User: The target, from Burkholderia (d)CMP kinase, is: MKVCIVGPSGAGKSTIAMQLARRFNVATHEFDHVYWDMTGAEFVKNSDESMAQAIGNILEQDSWFVEGAYDKRMYPLLVECSLILRVEVSFSVRAVG
The starting nanobody is: QVQLQESGGGLVQAGGSLRLSCAASGSTDSIILYGWYRQAPGKEREFVAGIANGGPTSYADSVKGRFTISRDNDTVYLQMNSLKPEDTAVYYCAAFTLDGRLGGTLFDYWGQGTQVTVSS

A model of the two together, with the target as the first chain:
């Protein structure tokens, strides 16, 4: 089971990805951690080699969830995923009965 | 909004087979994932198998190679082969819906459960 959760920053993707991953005992990955080196005081973009290695490590697993914004660096994951969940910011009215 | 009804539980000898069914009704077009879960006496409910809309599956390590989840329209199946006494539990069907608008909201729907008893 290979799922991509996509949408803008702050849309709740990480929460949804974590909730789903717990239900199915599947590892979740944040694409920001693939793209950025977050170990220092400031975030620095990872090298292309480091990103390719991280993506390859995810793709080796039988099941994975990845969440992130649409980015062409995610394409290897997007083409391999079996389900794309789009989390959007939109106007919606929820009736309280 | 979604109702789930399990069937197919029962008593079976070790090494035997059983097939569980889960019929979904209501707002089934909103379901993104189905799951089978089980709870043995004195234990926490545990994941058994899952199937995404579109067909991809996932399995707990304890059942890989023995159990098969499948779906036909709004009915989900669990084929259980090579059953062991350790598989004795109440089996629950679950369905998960996602409203992707405005931060997304995950909703869980659960069946009543069906008893599976495996005797040695």
């Amino acid at each position: 089971m290979k799922v991509c959760i996509v949408g803008p920053s702050g849309a709740g993707k990480s929460t949804i990805a974590m909730q789903l991953a717990r239900r199915f005992n599947v590892a979740t990955h944040e694409f920001d951690h693939v793209y950025w080196d977050m170990t220092g005081a400031e975030f620095v973009k990872n090298s292309d080699e480091s990103m390719a290695q991280a993506i390859g490590n995810i793709l080796e697993q039988d099941s994975w969830f990845v969440e992130g914004a649409y980015d062409k660096r995610m394409y290897p994951l997007l083409v391999e995923c079996s389900l794309i969940l789009r989390v959007e910011v939109s106007f919606s009215v929820r009736a309280v009965g | 909004q979604v109702q789930l009804q399990e069937s197919g539980g029962g008593l079976v000898q070790a090494g035997g087979s059983l097939r569980l069914s889960c019929a979904a009704s209501g707002s089934t077009d909103s379901i993104i994932l189905y799951g089978w879960y089980r709870q043995a006496p004195g234990k926490e409910r545990e994941f058994v198998a899952g199937i995404a809309n579109g067909g991809p599956t996932s399995y707990a390590d304890s059942v890989k190679g023995r159990f098969t989840i499948s779906r036909d329209n709004d009915t989900v199946y669990l084929q259980m082969n090579s059953l062991k006494p350790e598989d004795t539990a109440v089996y629950y069907c679950a369905a998960f819906t996602l409203d992707g608008r405005l931060g997304g909201t995950l909703f869980d729907y659960w069946g009543q459960g069906t008893q599976v008893t495996v005797s040695s």
Where do they meet?

Model: The nanobody's three binding loops (CDRs) and nearby framework cover a target helix bearing Leu20, Arg23 and Phe24, plus neighboring strands bearing Met1, Leu83 and Leu85. Numbering is sequential along each chain, not an antibody scheme. All structures here are modelled, so every effect on binding is a prediction.

User: What does changing the binder's phenylalanine 96 to aspartate do?

Model: It is predicted to weaken binding greatly. Phe96, in CDR3, rests against target Arg23 and Phe24; with aspartate, no reliable pose emerges. A possible charge pair with arginine apparently cannot replace the ring's packing.

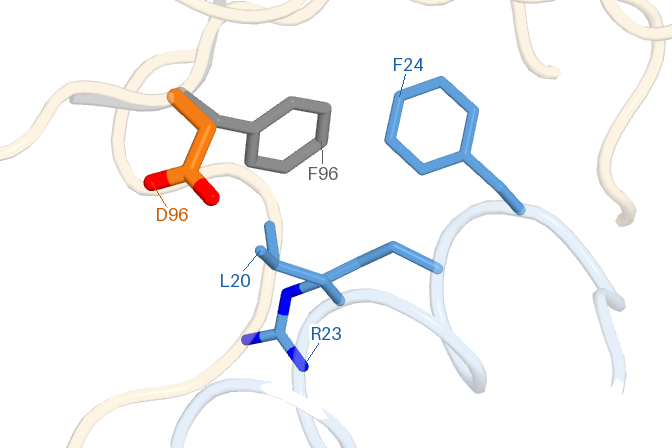
Phenylalanine 96 to aspartate, overlaid on the parent's pose near Arg23 and Phe24, with the old side chain gray, the new orange and target residues blue. These views use one predicted model apiece and draw its polar contacts as dashes; some don't hold up in repeat predictions, and the text doesn't count them.

User: And alanine 52 to leucine, in CDR2?

Model: That design ranks worse. Ala52 only grazes target Met1 and Leu83, and leucine leaves the placement uncertain, perhaps because room is limited.

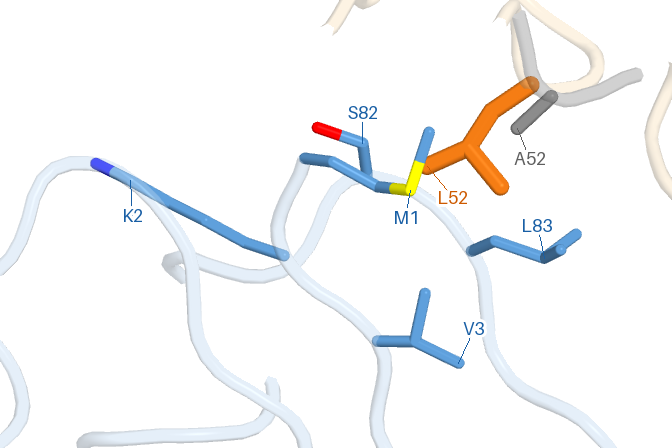
Alanine 52 to leucine, near target Met1 and Leu83.

User: What about serine 58 to lysine, in the same loop?

Model: The modelled interaction gets stronger. Serine touches target Met1; lysine keeps that contact, reaches Val26 and Ser63, and hydrogen-bonds to the Asn25 backbone. Its long, flexible chain and polar tip seem suited to spanning this edge. This design becomes the parent for further substitutions.

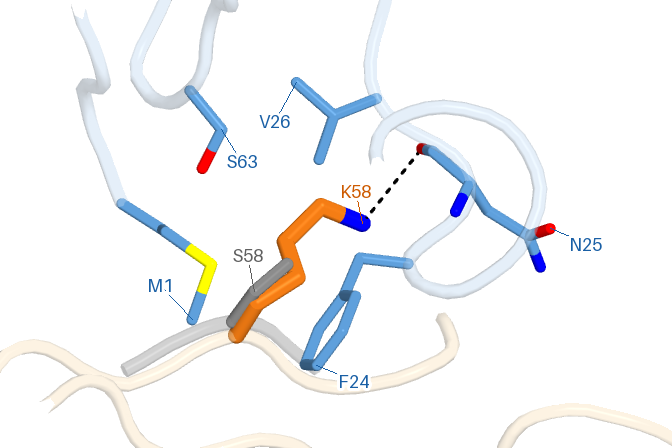
Serine 58 to lysine, with target Met1, Asn25, Val26 and Ser63.

User: Isoleucine 32 to leucine, in CDR1?

Model: This ranks worse than the parent. Ile32 sits against target Leu85, whereas leucine merely brushes Val93. CDR3 also loses its Leu98 contact with target Leu85 and backbone hydrogen bonds to target Glu88 and Ser90. The side chains are equally large, so branching probably matters.

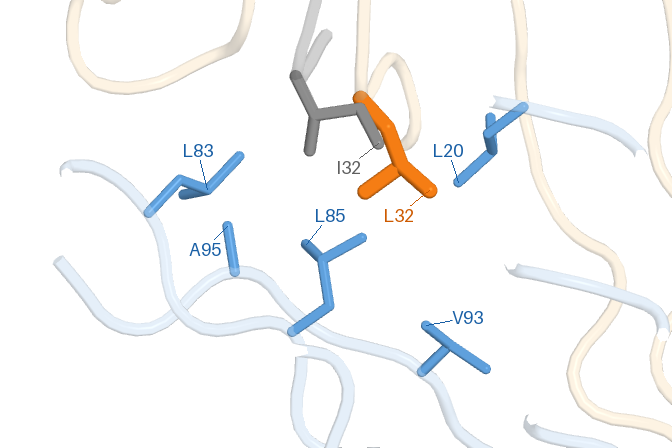
Isoleucine 32 to leucine, with target Leu85 and Val93.

User: How does proline 56 to glycine fare, in CDR2?

Model: It is predicted to strengthen binding greatly. Proline leans on target Ser82, while glycine only skims Ser82 and Met1. The gains lie elsewhere: binder Leu33 and Ala52 settle against target Leu83, and binder Gly103 forms a backbone hydrogen bond with target Glu88. The binder's Lys58 loses target Ser63, and its Arg101 loses target Ser90. Removing the rigid ring may let the loops seat better. This is the new parent.

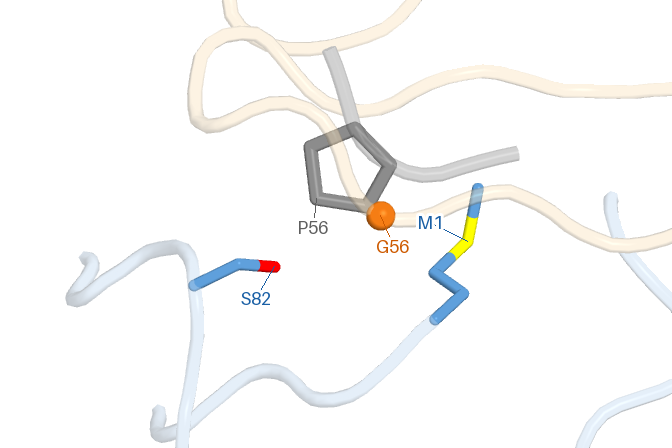
Proline 56 to glycine, beside target Met1 and Ser82.

User: Glycine 50 to valine, at the start of CDR2?

Model: The design ranks far worse. Gly50 lies just within reach of target Met1 and Phe24, and valine yields no dependable pose. There may be no space for a branched side chain.

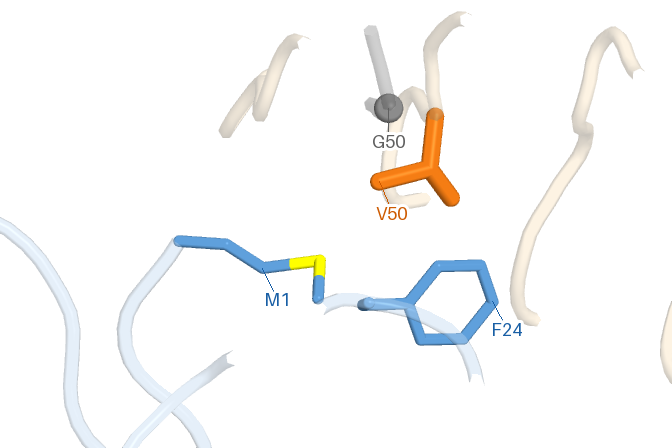
Glycine 50 to valine, near target Met1 and Phe24.

User: What does alanine 52 to leucine do in this parent?

Model: Predicted binding weakens again. Alanine contacts target Leu83; leucine adds Met1 and Val3, but binder Leu33 loses Leu83. The larger side chain seems to compete with its neighbor, so extra contacts need not mean a better fit.

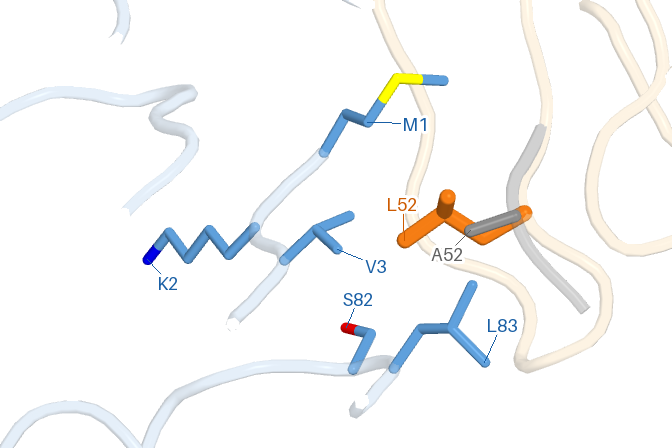
Alanine 52 to leucine, with target Met1, Val3 and Leu83.

User: And glycine 35 to leucine, in CDR1?

Model: The modelled interaction gets much weaker. Gly35 lightly touches target Phe24, and with leucine no convincing complex forms. The target's ring may need the space that glycine leaves open.

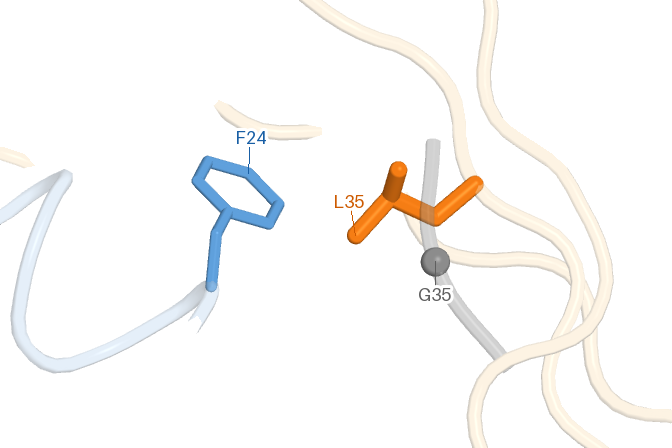
Glycine 35 to leucine, beside target Phe24.

User: Lysine 58 to tyrosine?

Model: It ranks far worse. Lysine lies along target Met1 and Val26 and bonds to the Asn25 backbone, but tyrosine gives no trustworthy pose. A broad, stiff ring probably cannot follow the same path.

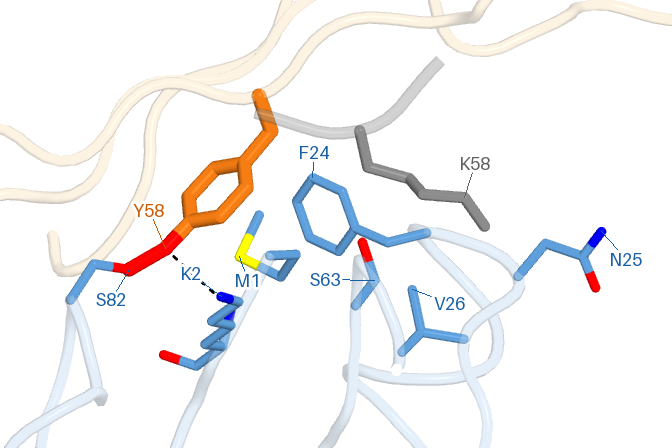
Lysine 58 to tyrosine, near target Met1, Asn25 and Val26.

User: How about glycine 35 to valine?

Model: Binding is predicted to weaken sharply. Valine presses on target Phe24, which glycine only grazes, and binder Ala52 gains target Met1. However, binder Leu33 loses target Leu20, and binder Lys58 loses Met1. Filling the gap appears to disturb the surrounding fit.

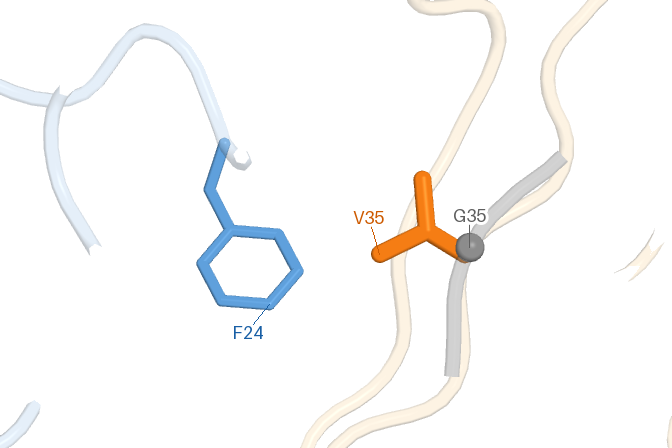
Glycine 35 to valine, beside target Phe24.

User: Leucine 106 to aspartate, in CDR3?

Model: The modelled interaction gets weaker. Leu106 lies across target Gln19, Leu20 and Arg23, while aspartate holds no lasting contact. Binder Gly100 and Gly103 also lose their backbone bonds to target Glu88, suggesting that this hydrophobic contact steadies the loop.

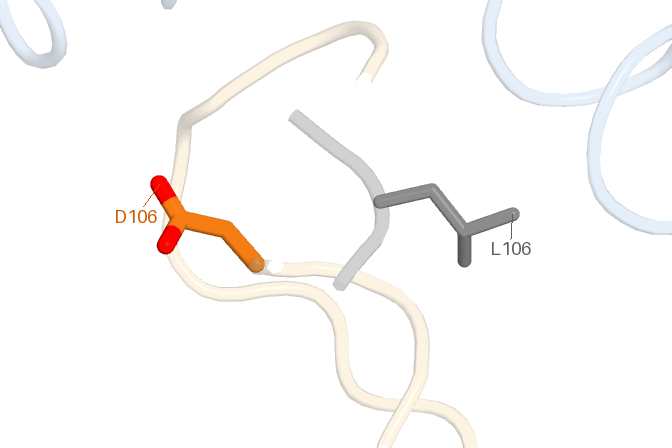
Leucine 106 to aspartate, with the old binder overlaid on the new pose and no target residue near enough to draw.

User: What happens with glycine 35 to phenylalanine?

Model: That ranks far worse. Glycine's light touch on target Phe24 gives way to an unresolved pose. Aromatic rings can stack, but this one likely lacks the room.

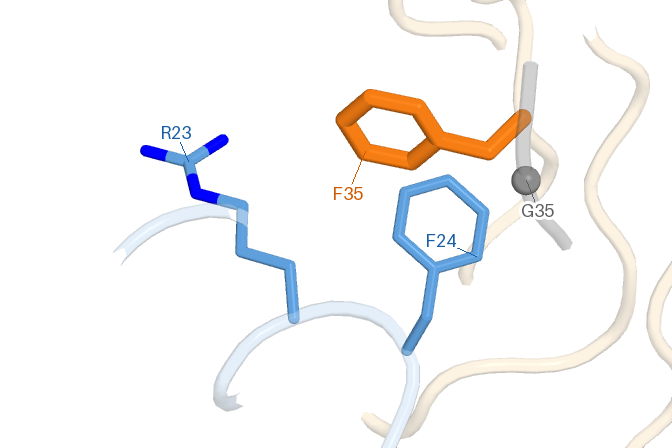
Glycine 35 to phenylalanine, near target Arg23 and Phe24.

User: Glycine 54 to threonine, in CDR2?

Model: Predicted binding is essentially unchanged, and the parent stays. Glycine hardly reaches target Ser82; threonine rests on it and hydrogen-bonds to its backbone. These contacts don't explain the lack of gain.

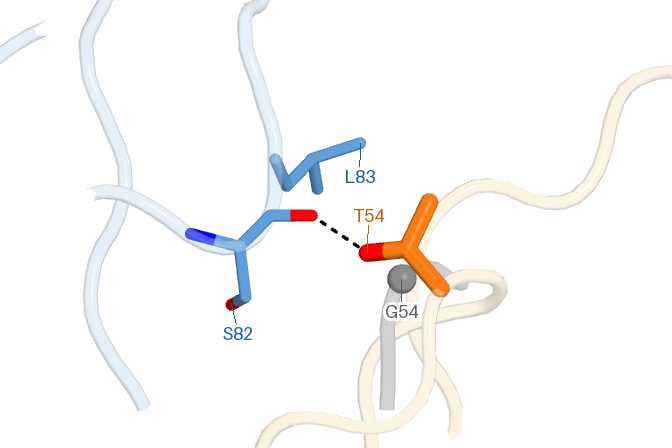
Glycine 54 to threonine, with target Ser82 and Leu83.

User: And phenylalanine 96 to asparagine?

Model: This is predicted to weaken binding greatly. The ring against target Arg23 and Phe24 is gone, and no reliable pose remains. Neutral asparagine fares like aspartate, which points to lost packing more than to charge.

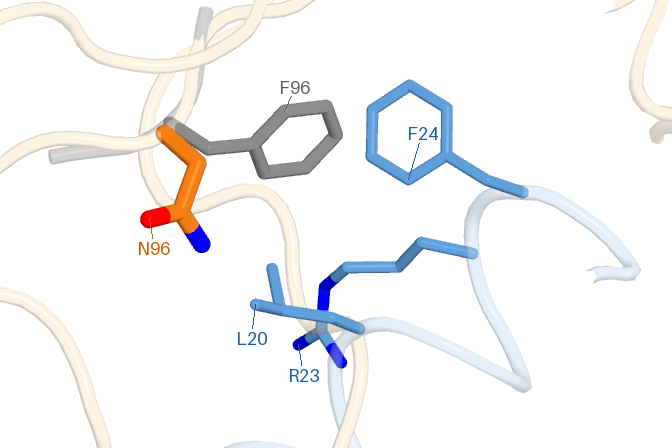
Phenylalanine 96 to asparagine, overlaid on the parent's pose near target Arg23 and Phe24.

User: Glycine 35 to methionine?

Model: The modelled interaction becomes far weaker. Where glycine skims target Phe24, methionine leaves the complex ill defined. Even a flexible, unbranched chain seems too large.

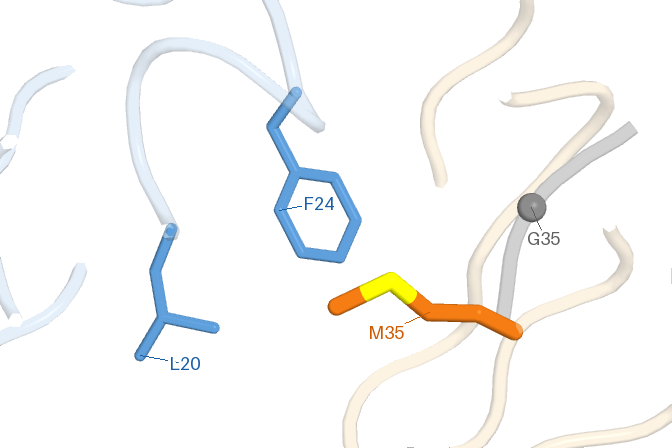
Glycine 35 to methionine, near target Leu20 and Phe24.

User: What about leucine 102 to isoleucine, in CDR3?

Model: It ranks about level with the parent and is not kept. Leucine touches target Ser90, and isoleucine makes no persistent contact. That hydrophobic touch on a polar loop residue probably contributes little.

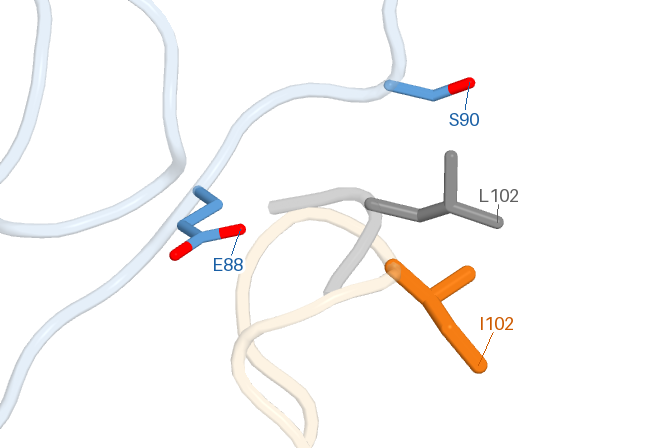
Leucine 102 to isoleucine, near target Glu88 and Ser90.

User: Leucine 33 to tyrosine, in CDR1?

Model: Predicted binding weakens greatly. Leu33 nestles among target Met1, Leu20, Phe24 and Leu83, and tyrosine produces no credible pose. This hydrophobic hollow likely suits neither the longer ring nor its hydroxyl.

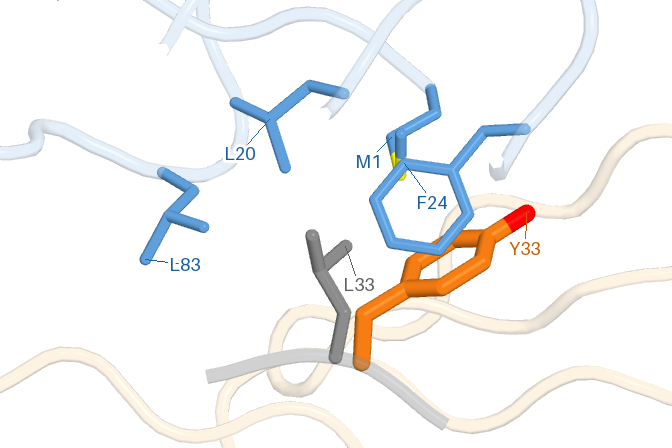
Leucine 33 to tyrosine, among target Met1, Leu20, Phe24 and Leu83.

User: And lysine 58 to tryptophan?

Model: The design ranks far worse. With tryptophan the pose is uncertain, so nothing dependable replaces lysine's hold on target Met1, Asn25 and Val26. As with tyrosine, ring bulk is the likely obstacle.

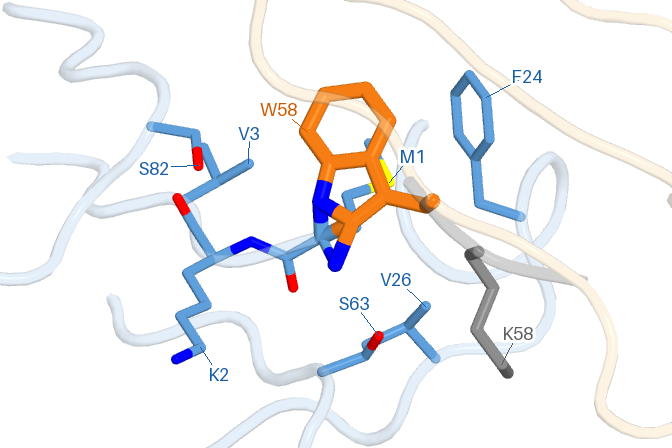
Lysine 58 to tryptophan, near target Met1, Phe24 and Val26.

User: Asparagine 53 to serine, in CDR2?

Model: The modelled interaction stays about the same, so the parent stands. Both polar side chains only brush target Leu83, leaving little to gain or lose.

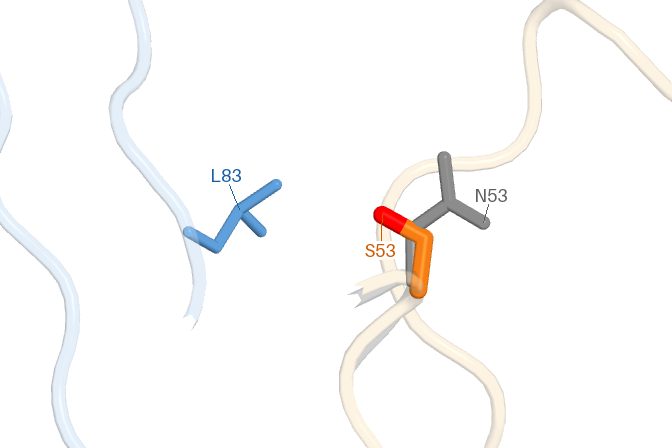
Asparagine 53 to serine, beside target Leu83.

User: Which design is best overall?

Model: The one combining serine 58 to lysine with proline 56 to glycine. It ranks far better than the start, with moderate confidence in its predicted interface. Its sequence is: QVQLQESGGGLVQAGGSLRLSCAASGSTDSIILYGWYRQAPGKEREFVAGIANGGGTKYADSVKGRFTISRDNDTVYLQMNSLKPEDTAVYYCAAFTLDGRLGGTLFDYWGQGTQVTVSS

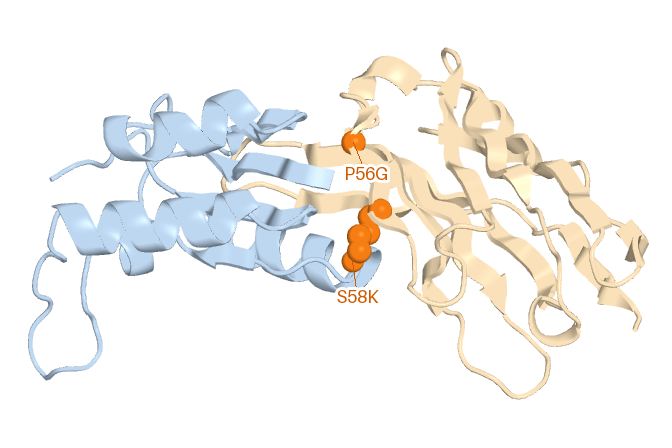
The final complex, with the target pale blue, the binder pale orange and the substituted positions as orange spheres.

User: So what does this target want from a binder?

Model: The predictions favor closely fitted hydrophobic side chains: Leu33 in the hollow beside target Leu20 and Phe24, Phe96 and Leu106 along the helix, and Ile32 against target Leu85. They favor small residues nearby, with glycine at binder positions 35, 50 and 56 and alanine at 52, and a slender lysine at 58 reaching the target's Asn25 backbone.

Polar contacts frame this core, though their individual worth is untested: binder Asp108 forms a salt bridge with target Arg23, and backbone hydrogen bonds link binder Thr57 to target Met1 and CDR3 to target Glu88. Binder positions 53, 54 and 102 tolerate the substitutions tried.

The predictions argue against added bulk at binder positions 35, 50 and 52, aromatic rings at 33 or 58, and small polar replacements at 96 or 106. A new contact seems to help only when the surrounding fit survives.